Tuning a minibinder against a Bartonella RelE/ParE family toxin

The starting design is a helical minibinder of 91 residues, modelled with its third and fourth helices against a type II toxin-antitoxin system RelE/ParE family toxin from an unclassified Bartonella. All structures and binding outcomes here come from computation, and none has been measured.

Target: MAYQLTPQAEQDLEEIWHFGAQTWSENQADKYLDELVSVFELISIMPNLAPLRHNFEPPVHIHVHHQHVIIYNLVGENIVIIRILGGKQNWPVLLKELDF

Starting binder: MQENVDKARKILKEALKGDFKESLEEVFKLAFKIVKHLNDDISKYTYESRYGLFQGVLKVKDPEKKKKAEELLVKLLKAFVDFLEERLKAQ

Predicted structure:
Amino acid sequence: MAYQLTPQAEQDLEEIWHFGAQTWSENQADKYLDELVSVFELISIMPNLAPLRHNFEPPVHIHVHHQHVIIYNLVGENIVIIRILGGKQNWPVLLKELDF
Amino acid sequence: MQENVDKARKILKEALKGDFKESLEEVFKLAFKIVKHLNDDISKYTYESRYGLFQGVLKVKDPEKKKKAEELLVKLLKAFVDFLEERLKAQ
Repeated sequence: MAYQLTPQAEQDLEEIWHFGAQTWSENQADKYLDELVSVFELISIMPNLAPLRHNFEPPVHIHVHHQHVIIYNLVGENIVIIRILGGKQNWPVLLKELDF
Repeated sequence: MQENVDKARKILKEALKGDFKESLEEVFKLAFKIVKHLNDDISKYTYESRYGLFQGVLKVKDPEKKKKAEELLVKLLKAFVDFLEERLKAQ
């Protein structure tokens, strides 16, 4: 089982890297991006670990990594990373709907 | 709280060589003390997501996948401990 990113998730990663590079350093941005990739790899080993969240259409899986929420689903034999949302993107509403 | 960070790092250095489950249970215990002290949603949710990954790794049956999952989890926990340290300094 492997993972893929949607075009929007690829753009999300680029924006996250750019923000990190401007805020801290290119080395820190690279390190953080590597951490996100490690999460994608680990999820791919255990694709059904997180429950489906039916308050989304279509339903999705959610994983929290520090300042970001990774939204993904299973499509065939692969994990598809749909979006990677940061702190300014309705976190309180999302977390309330996830019953955290 | 810095003592808890330092202890967690020391345990993580050797977690793959010793009793993985016992080592990571202690790391999560130390991290929980830090998360409780910080009392913020981001630290709490990251902790819960990491703990969920840990529970999943323990259930992986394929030996090769399990070894890779353990390596990835230790890497992510080192990053999580660094994250918690940064949040402590910001207070």

Binder helix 3 follows the target's histidine-rich stretch from H63 to H66, where the binder's T46, S49 and R50 make hydrogen bonds. Helix 4 lies along the target helix that carries E35, S38, L42 and I45. Each mutant is built on the current lead, the best design so far, and compared with it.

1. What does R50V+K75N+L76M do to the starting design? Predicted binding is much weaker. Valine cannot make the hydrogen bonds that binder R50 forms with target H63 and H65, and the short, neutral N75 gives up lysine's salt bridge to target D34 and hydrogen bond to S38. M76 shifts from target E35 and S38 toward L42. The polar losses are a likely cause, though the replacements are not tested separately.

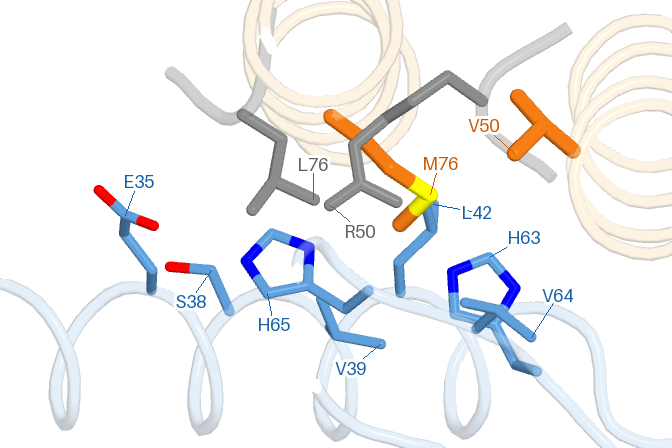
Binder replacements L76M and R50V near target V39, L42, H63 and H65, with old side chains gray, new ones orange and target residues blue. The close-ups each come from a single predicted structure, whose polar contacts are dashed; the text counts only contacts that most of the models share.

2. How does R50N+V57N+K65Y fare? It scores far below the lead, and the model cannot place it reliably. Asparagine may be too short to reach target H63 and H65 from position 50, and too polar to replace binder V57 against target M46.

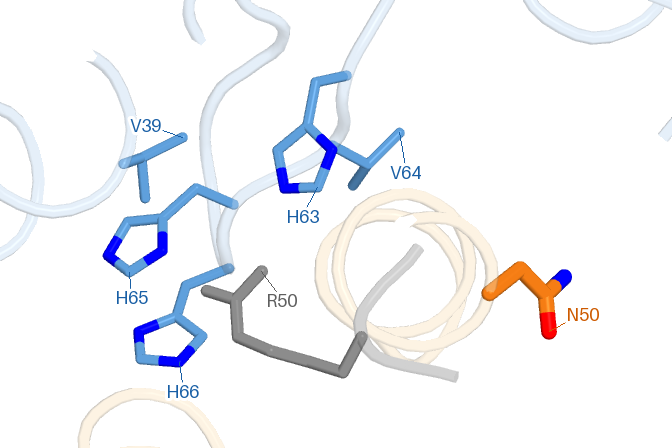
R50N laid onto the earlier design's pose, near target H63 and H65.

3. What happens with L72H? Computed binding stays about level, and leucine is kept. Histidine covers the same target residues, S38, E41 and L42, and adds a hydrogen bond to S38, while binder K68 gains a salt bridge to E41. This partly polar patch seems to accept either side chain.

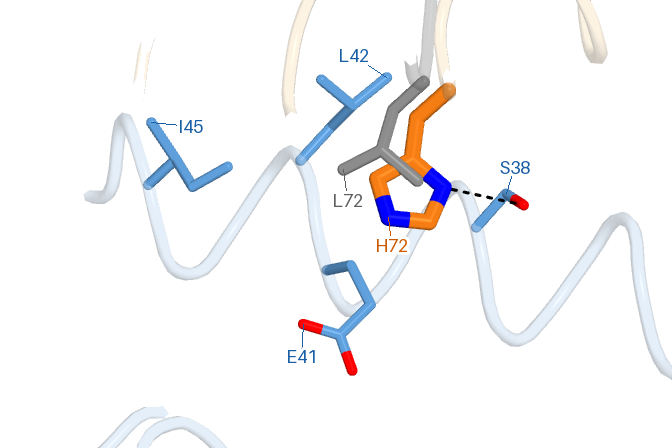
L72H beside target S38, E41 and L42.

4. What is the effect of D41V? Predicted binding is stronger, and this mutant becomes the lead. The binder's aspartate has no lasting contact with the target, whereas valine rests against target L95. Swapping a charge for a small nonpolar group plausibly suits this hydrophobic edge.

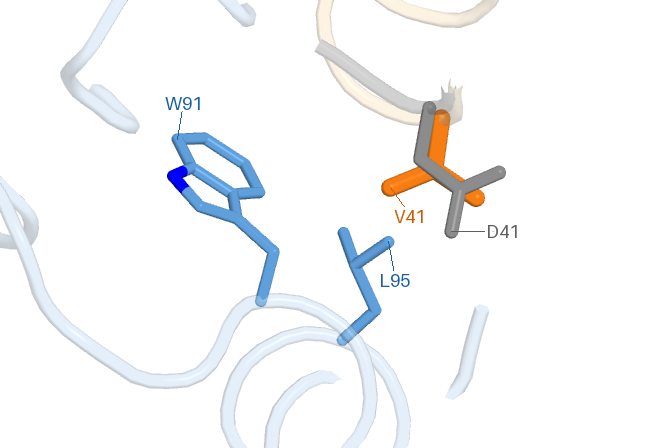
D41V near target W91 and L95.

5. Where does L53Y+L76I+R87A rank? It scores below the lead. Binder Y53 adds hydrogen bonds to target H63 and H65, but I76 keeps only S38, losing E35 and V39, and A87 removes a marginal contact with target Q67. Nearby, binder T46 loses its hydrogen bond to the backbone of target H66. Tyrosine's bulk may displace helix 3, or isoleucine may fit helix 4's site poorly.

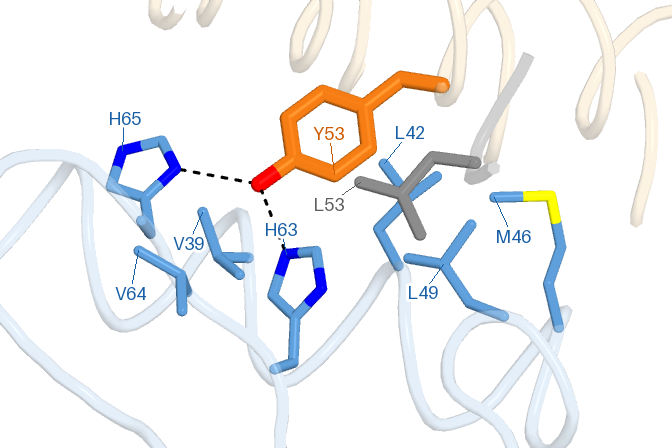
L53Y among target L42, L49, H63 and H65.

6. What follows from K65R? Computed binding goes down sharply. Both side chains only graze target I45, and the one contact lost is between binder S49 and target H63. The contacts do not explain so large a drop.

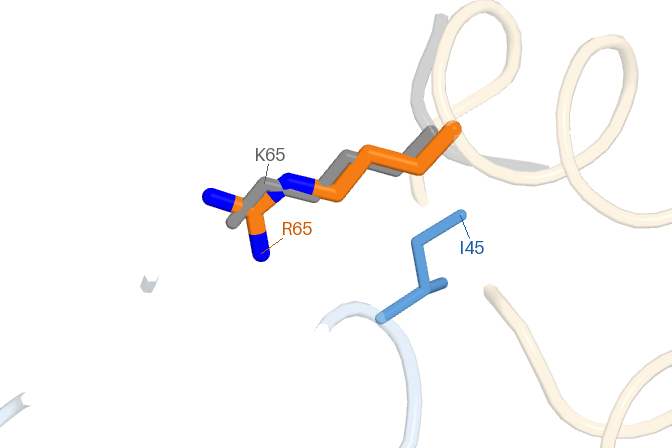
K65R near target I45.

7. How does I42M+G52L+K68R compare? Computed binding goes up, so all three replacements join D41V in the lead. Binder M42 trades target H66 for Q67 and H68 while keeping W91. L52, on helix 3, meets target L49 and A50, where glycine offers no side chain. R68 stays against target I45 and adds a salt bridge to E41. Each could help, but none can be credited individually.

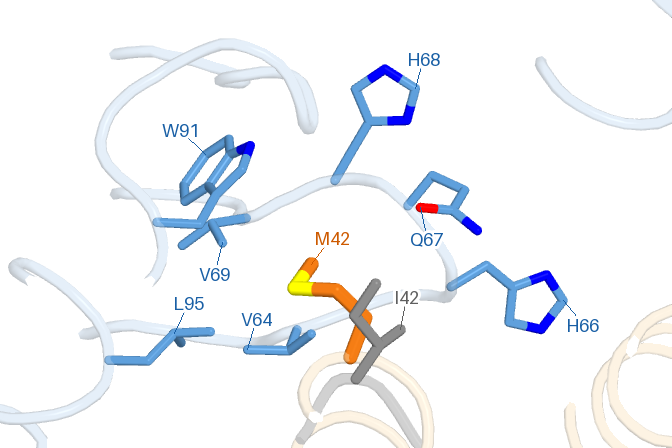
I42M among target H66, Q67, H68 and W91.

8. What comes of N4Y+F32K+L52E? Predicted binding is essentially unchanged, and the lead stands. Binder positions 4 and 32 make no stable contact before or after. E52 only skims target L49, A50 and P51, and the binder lets go of target F100. Leucine's packing at 52 therefore looks dispensable.

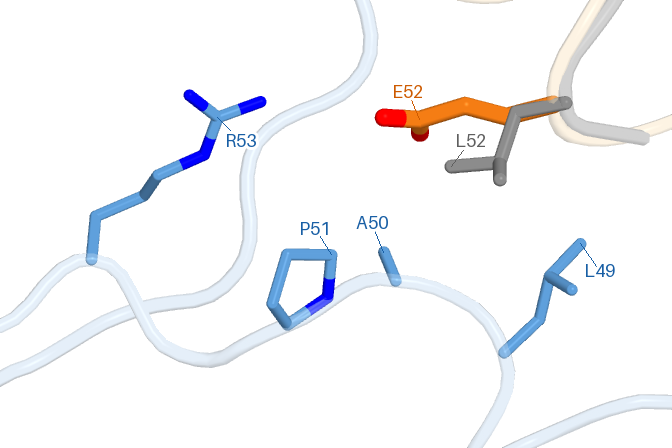
L52E near target L49, A50 and P51.

9. What does V41W+E48I+A79L do? It scores far below the lead. Binder W41 leans on target W91, where valine now only brushes L95. I48 loses target F100, and L79 meets target E35 as alanine does. Binder T46 also loses its hydrogen bond to the target H66 backbone, suggesting that the added bulk unsettles helix 3.

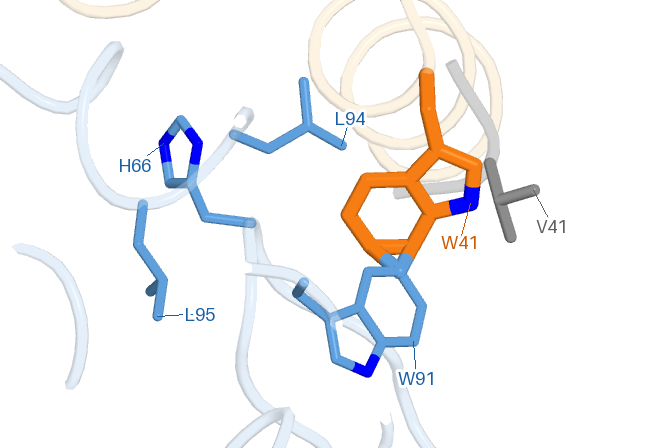
V41W near target W91 and L95.

10. What is the result of S49F+K65P+L76F? Predicted binding is far weaker, with no dependable binding position. In the lead, binder S49 sits close enough to hydrogen-bond to the backbone of target V64, and L76 nestles against target E35, S38 and V39. Phenylalanine could crowd either site, and proline could distort helix 4.

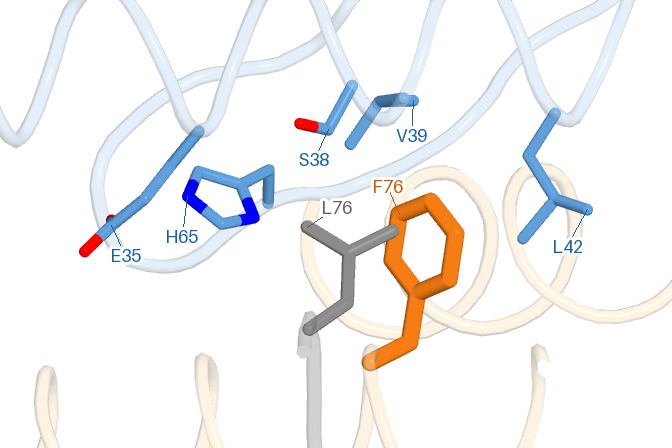
L76F laid onto the earlier design's pose, near target E35, S38 and V39.

11. How does A69Q perform? Computed binding drops steeply. Binder A69 lies against target I45, and glutamine reaches L42 as well. However, binder R68 comes off target I45 and binder V60 comes off target M46. The longer side chain probably wedges the surfaces apart.

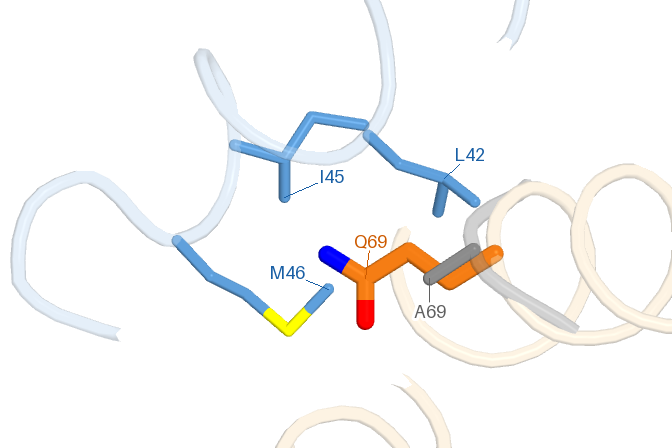
A69Q beside target L42, I45 and M46.

12. And A69R? It scores far below the lead, and the model settles on no trustworthy complex. Arginine brings length and charge to the spot beside target I45. Together with glutamine, it suggests that this hydrophobic site has little room for a long polar side chain.

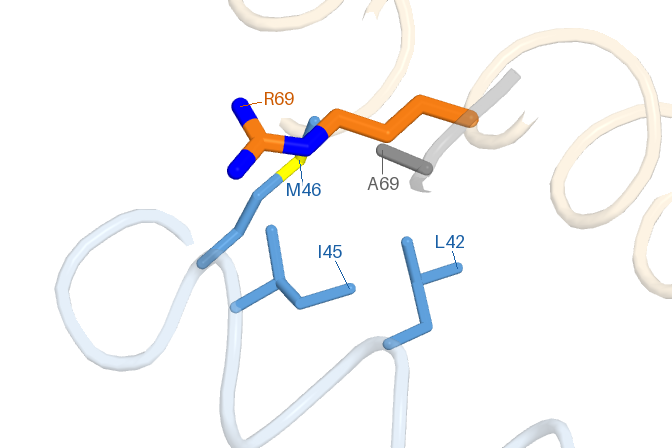
A69R laid onto the earlier design's pose, near target L42, I45 and M46.

13. What changes with F83Y? Predicted binding holds about steady, and phenylalanine stays. Both rings rest on target H66 and Q67. Tyrosine adds a hydrogen bond to Q67 while the binder loses touch with target F100, for no net benefit.

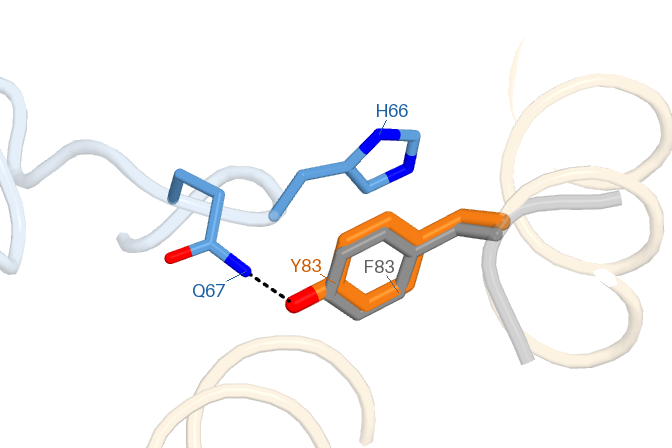
F83Y beside target H66 and Q67.

14. Where does Y45L+L52E+K65E land? It scores about even with the lead and is not adopted. Binder L45 keeps target V64 but gives up tyrosine's reach to L95 and F100. E52 retains target L49, and E65 grazes target I45 as lysine does. The outer contacts of binder Y45 appear optional, and position 65 evidently need not be positive in this combination.

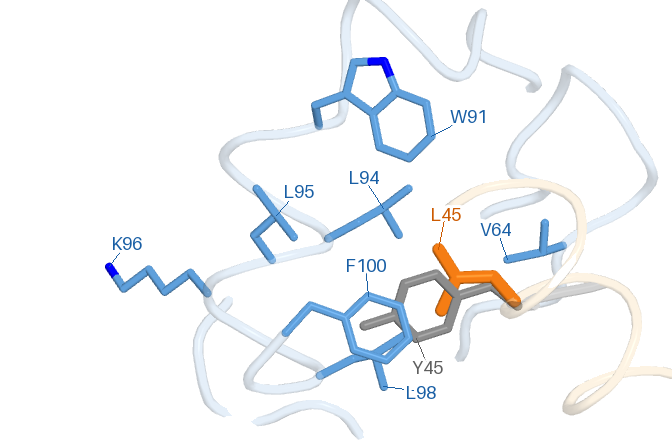
Y45L near target V64, L95 and F100.

15. What is the effect of R68P+A69Q+K75F? Computed binding goes far down, and the placement is uncertain. These replacements remove the groups that form salt bridges with target E41 and D34, and put a proline in helix 4. A69Q is already costly by itself, so the share of the others is unknown.

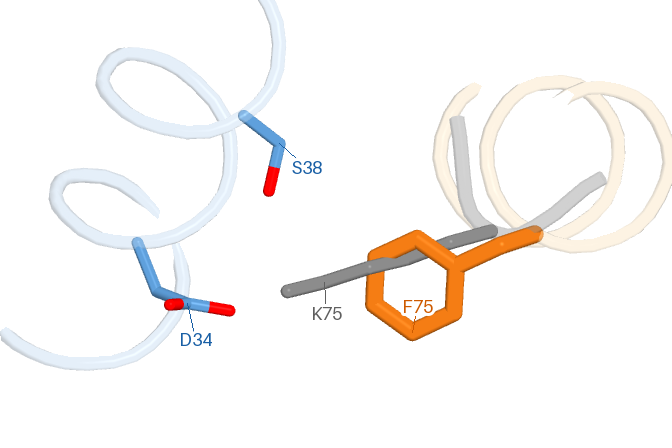
K75F laid onto the earlier design's pose, near target D34 and S38.

16. How does E48G+V60G+F83Y fare? Predicted binding is much weaker, and no reliable complex emerges. F83Y alone is neutral, which points toward the glycines. They remove the side chains that meet target F100 and M46, and may loosen helix 3 and the following loop.

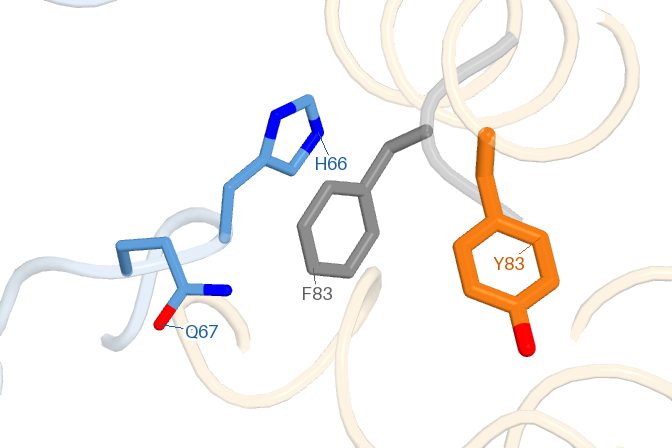
F83Y laid onto the earlier design's pose, near target H66 and Q67.

17. What happens with Y45W+L52Q+F83I? It scores far below the lead. Binder W45 keeps only target V64, Q52 scarcely reaches target L49, and I83 holds target H66 but loses Q67. Similar losses at 45 and 52 are tolerated in earlier mutants, so tryptophan's bulk or the missing ring at 83 is the likelier cause.

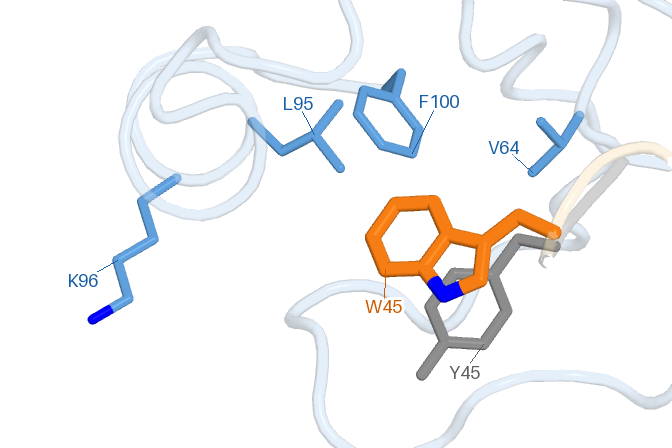
Y45W near target V64, L95 and F100.

18. What does E48M+G56E+R87N do? Computed binding goes down a long way. Binder M48 still meets target F100, and position 87 has no lasting contact either way. E56 presses a charge against target M46 and L49, which glycine hardly touches, while binder L53 shifts from M46 to L49. Crowding this nonpolar patch with an acid is a plausible cause.

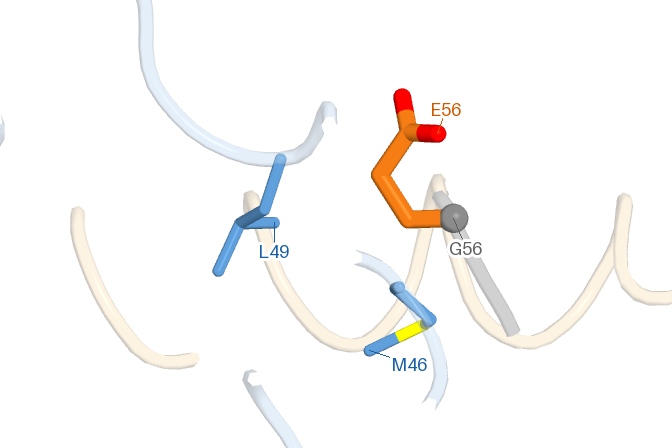
G56E beside target M46 and L49.

The best design overall is mutant 7, which carries D41V+I42M+G52L+K68R. Its predicted binding is much stronger than that of the starting design, and its interface is modelled with confidence.

Final binder: MQENVDKARKILKEALKGDFKESLEEVFKLAFKIVKHLNDVMSKYTYESRYLLFQGVLKVKDPEKKKRAEELLVKLLKAFVDFLEERLKAQ

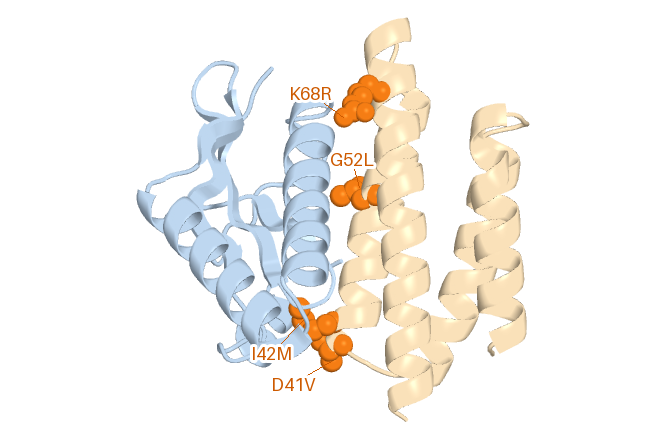
The whole final complex, with the target pale blue, the binder pale orange and side chains that differ from the start as orange spheres.

For helix 3, the predictions favor keeping binder T46, S49 and R50 as hydrogen-bonding partners for the target's H63 to H66 stretch. They favor valine over aspartate at binder position 41, near target L95, and retain nonpolar side chains at 53, 57 and 60 around target M46. Methionine at 42 and leucine at 52 belong to the favored combination, though 52 also accepts glutamate, and 45 can be tyrosine or leucine.

On helix 4, they favor alanine at 69 against target I45, leucine at 76 against target V39, and positive side chains at 68 and 75 opposite target E41 and D34. Position 72 takes leucine or histidine, and 83 takes phenylalanine or tyrosine.

The clearest things to avoid are long polar side chains at binder position 69 and, for unexplained reasons, arginine at 65. With less certainty, because they appear only in combinations, the predictions also disfavor prolines in helix 4, glycines at 48 and 60, bulky rings at 41 and 49, and an acid at 56.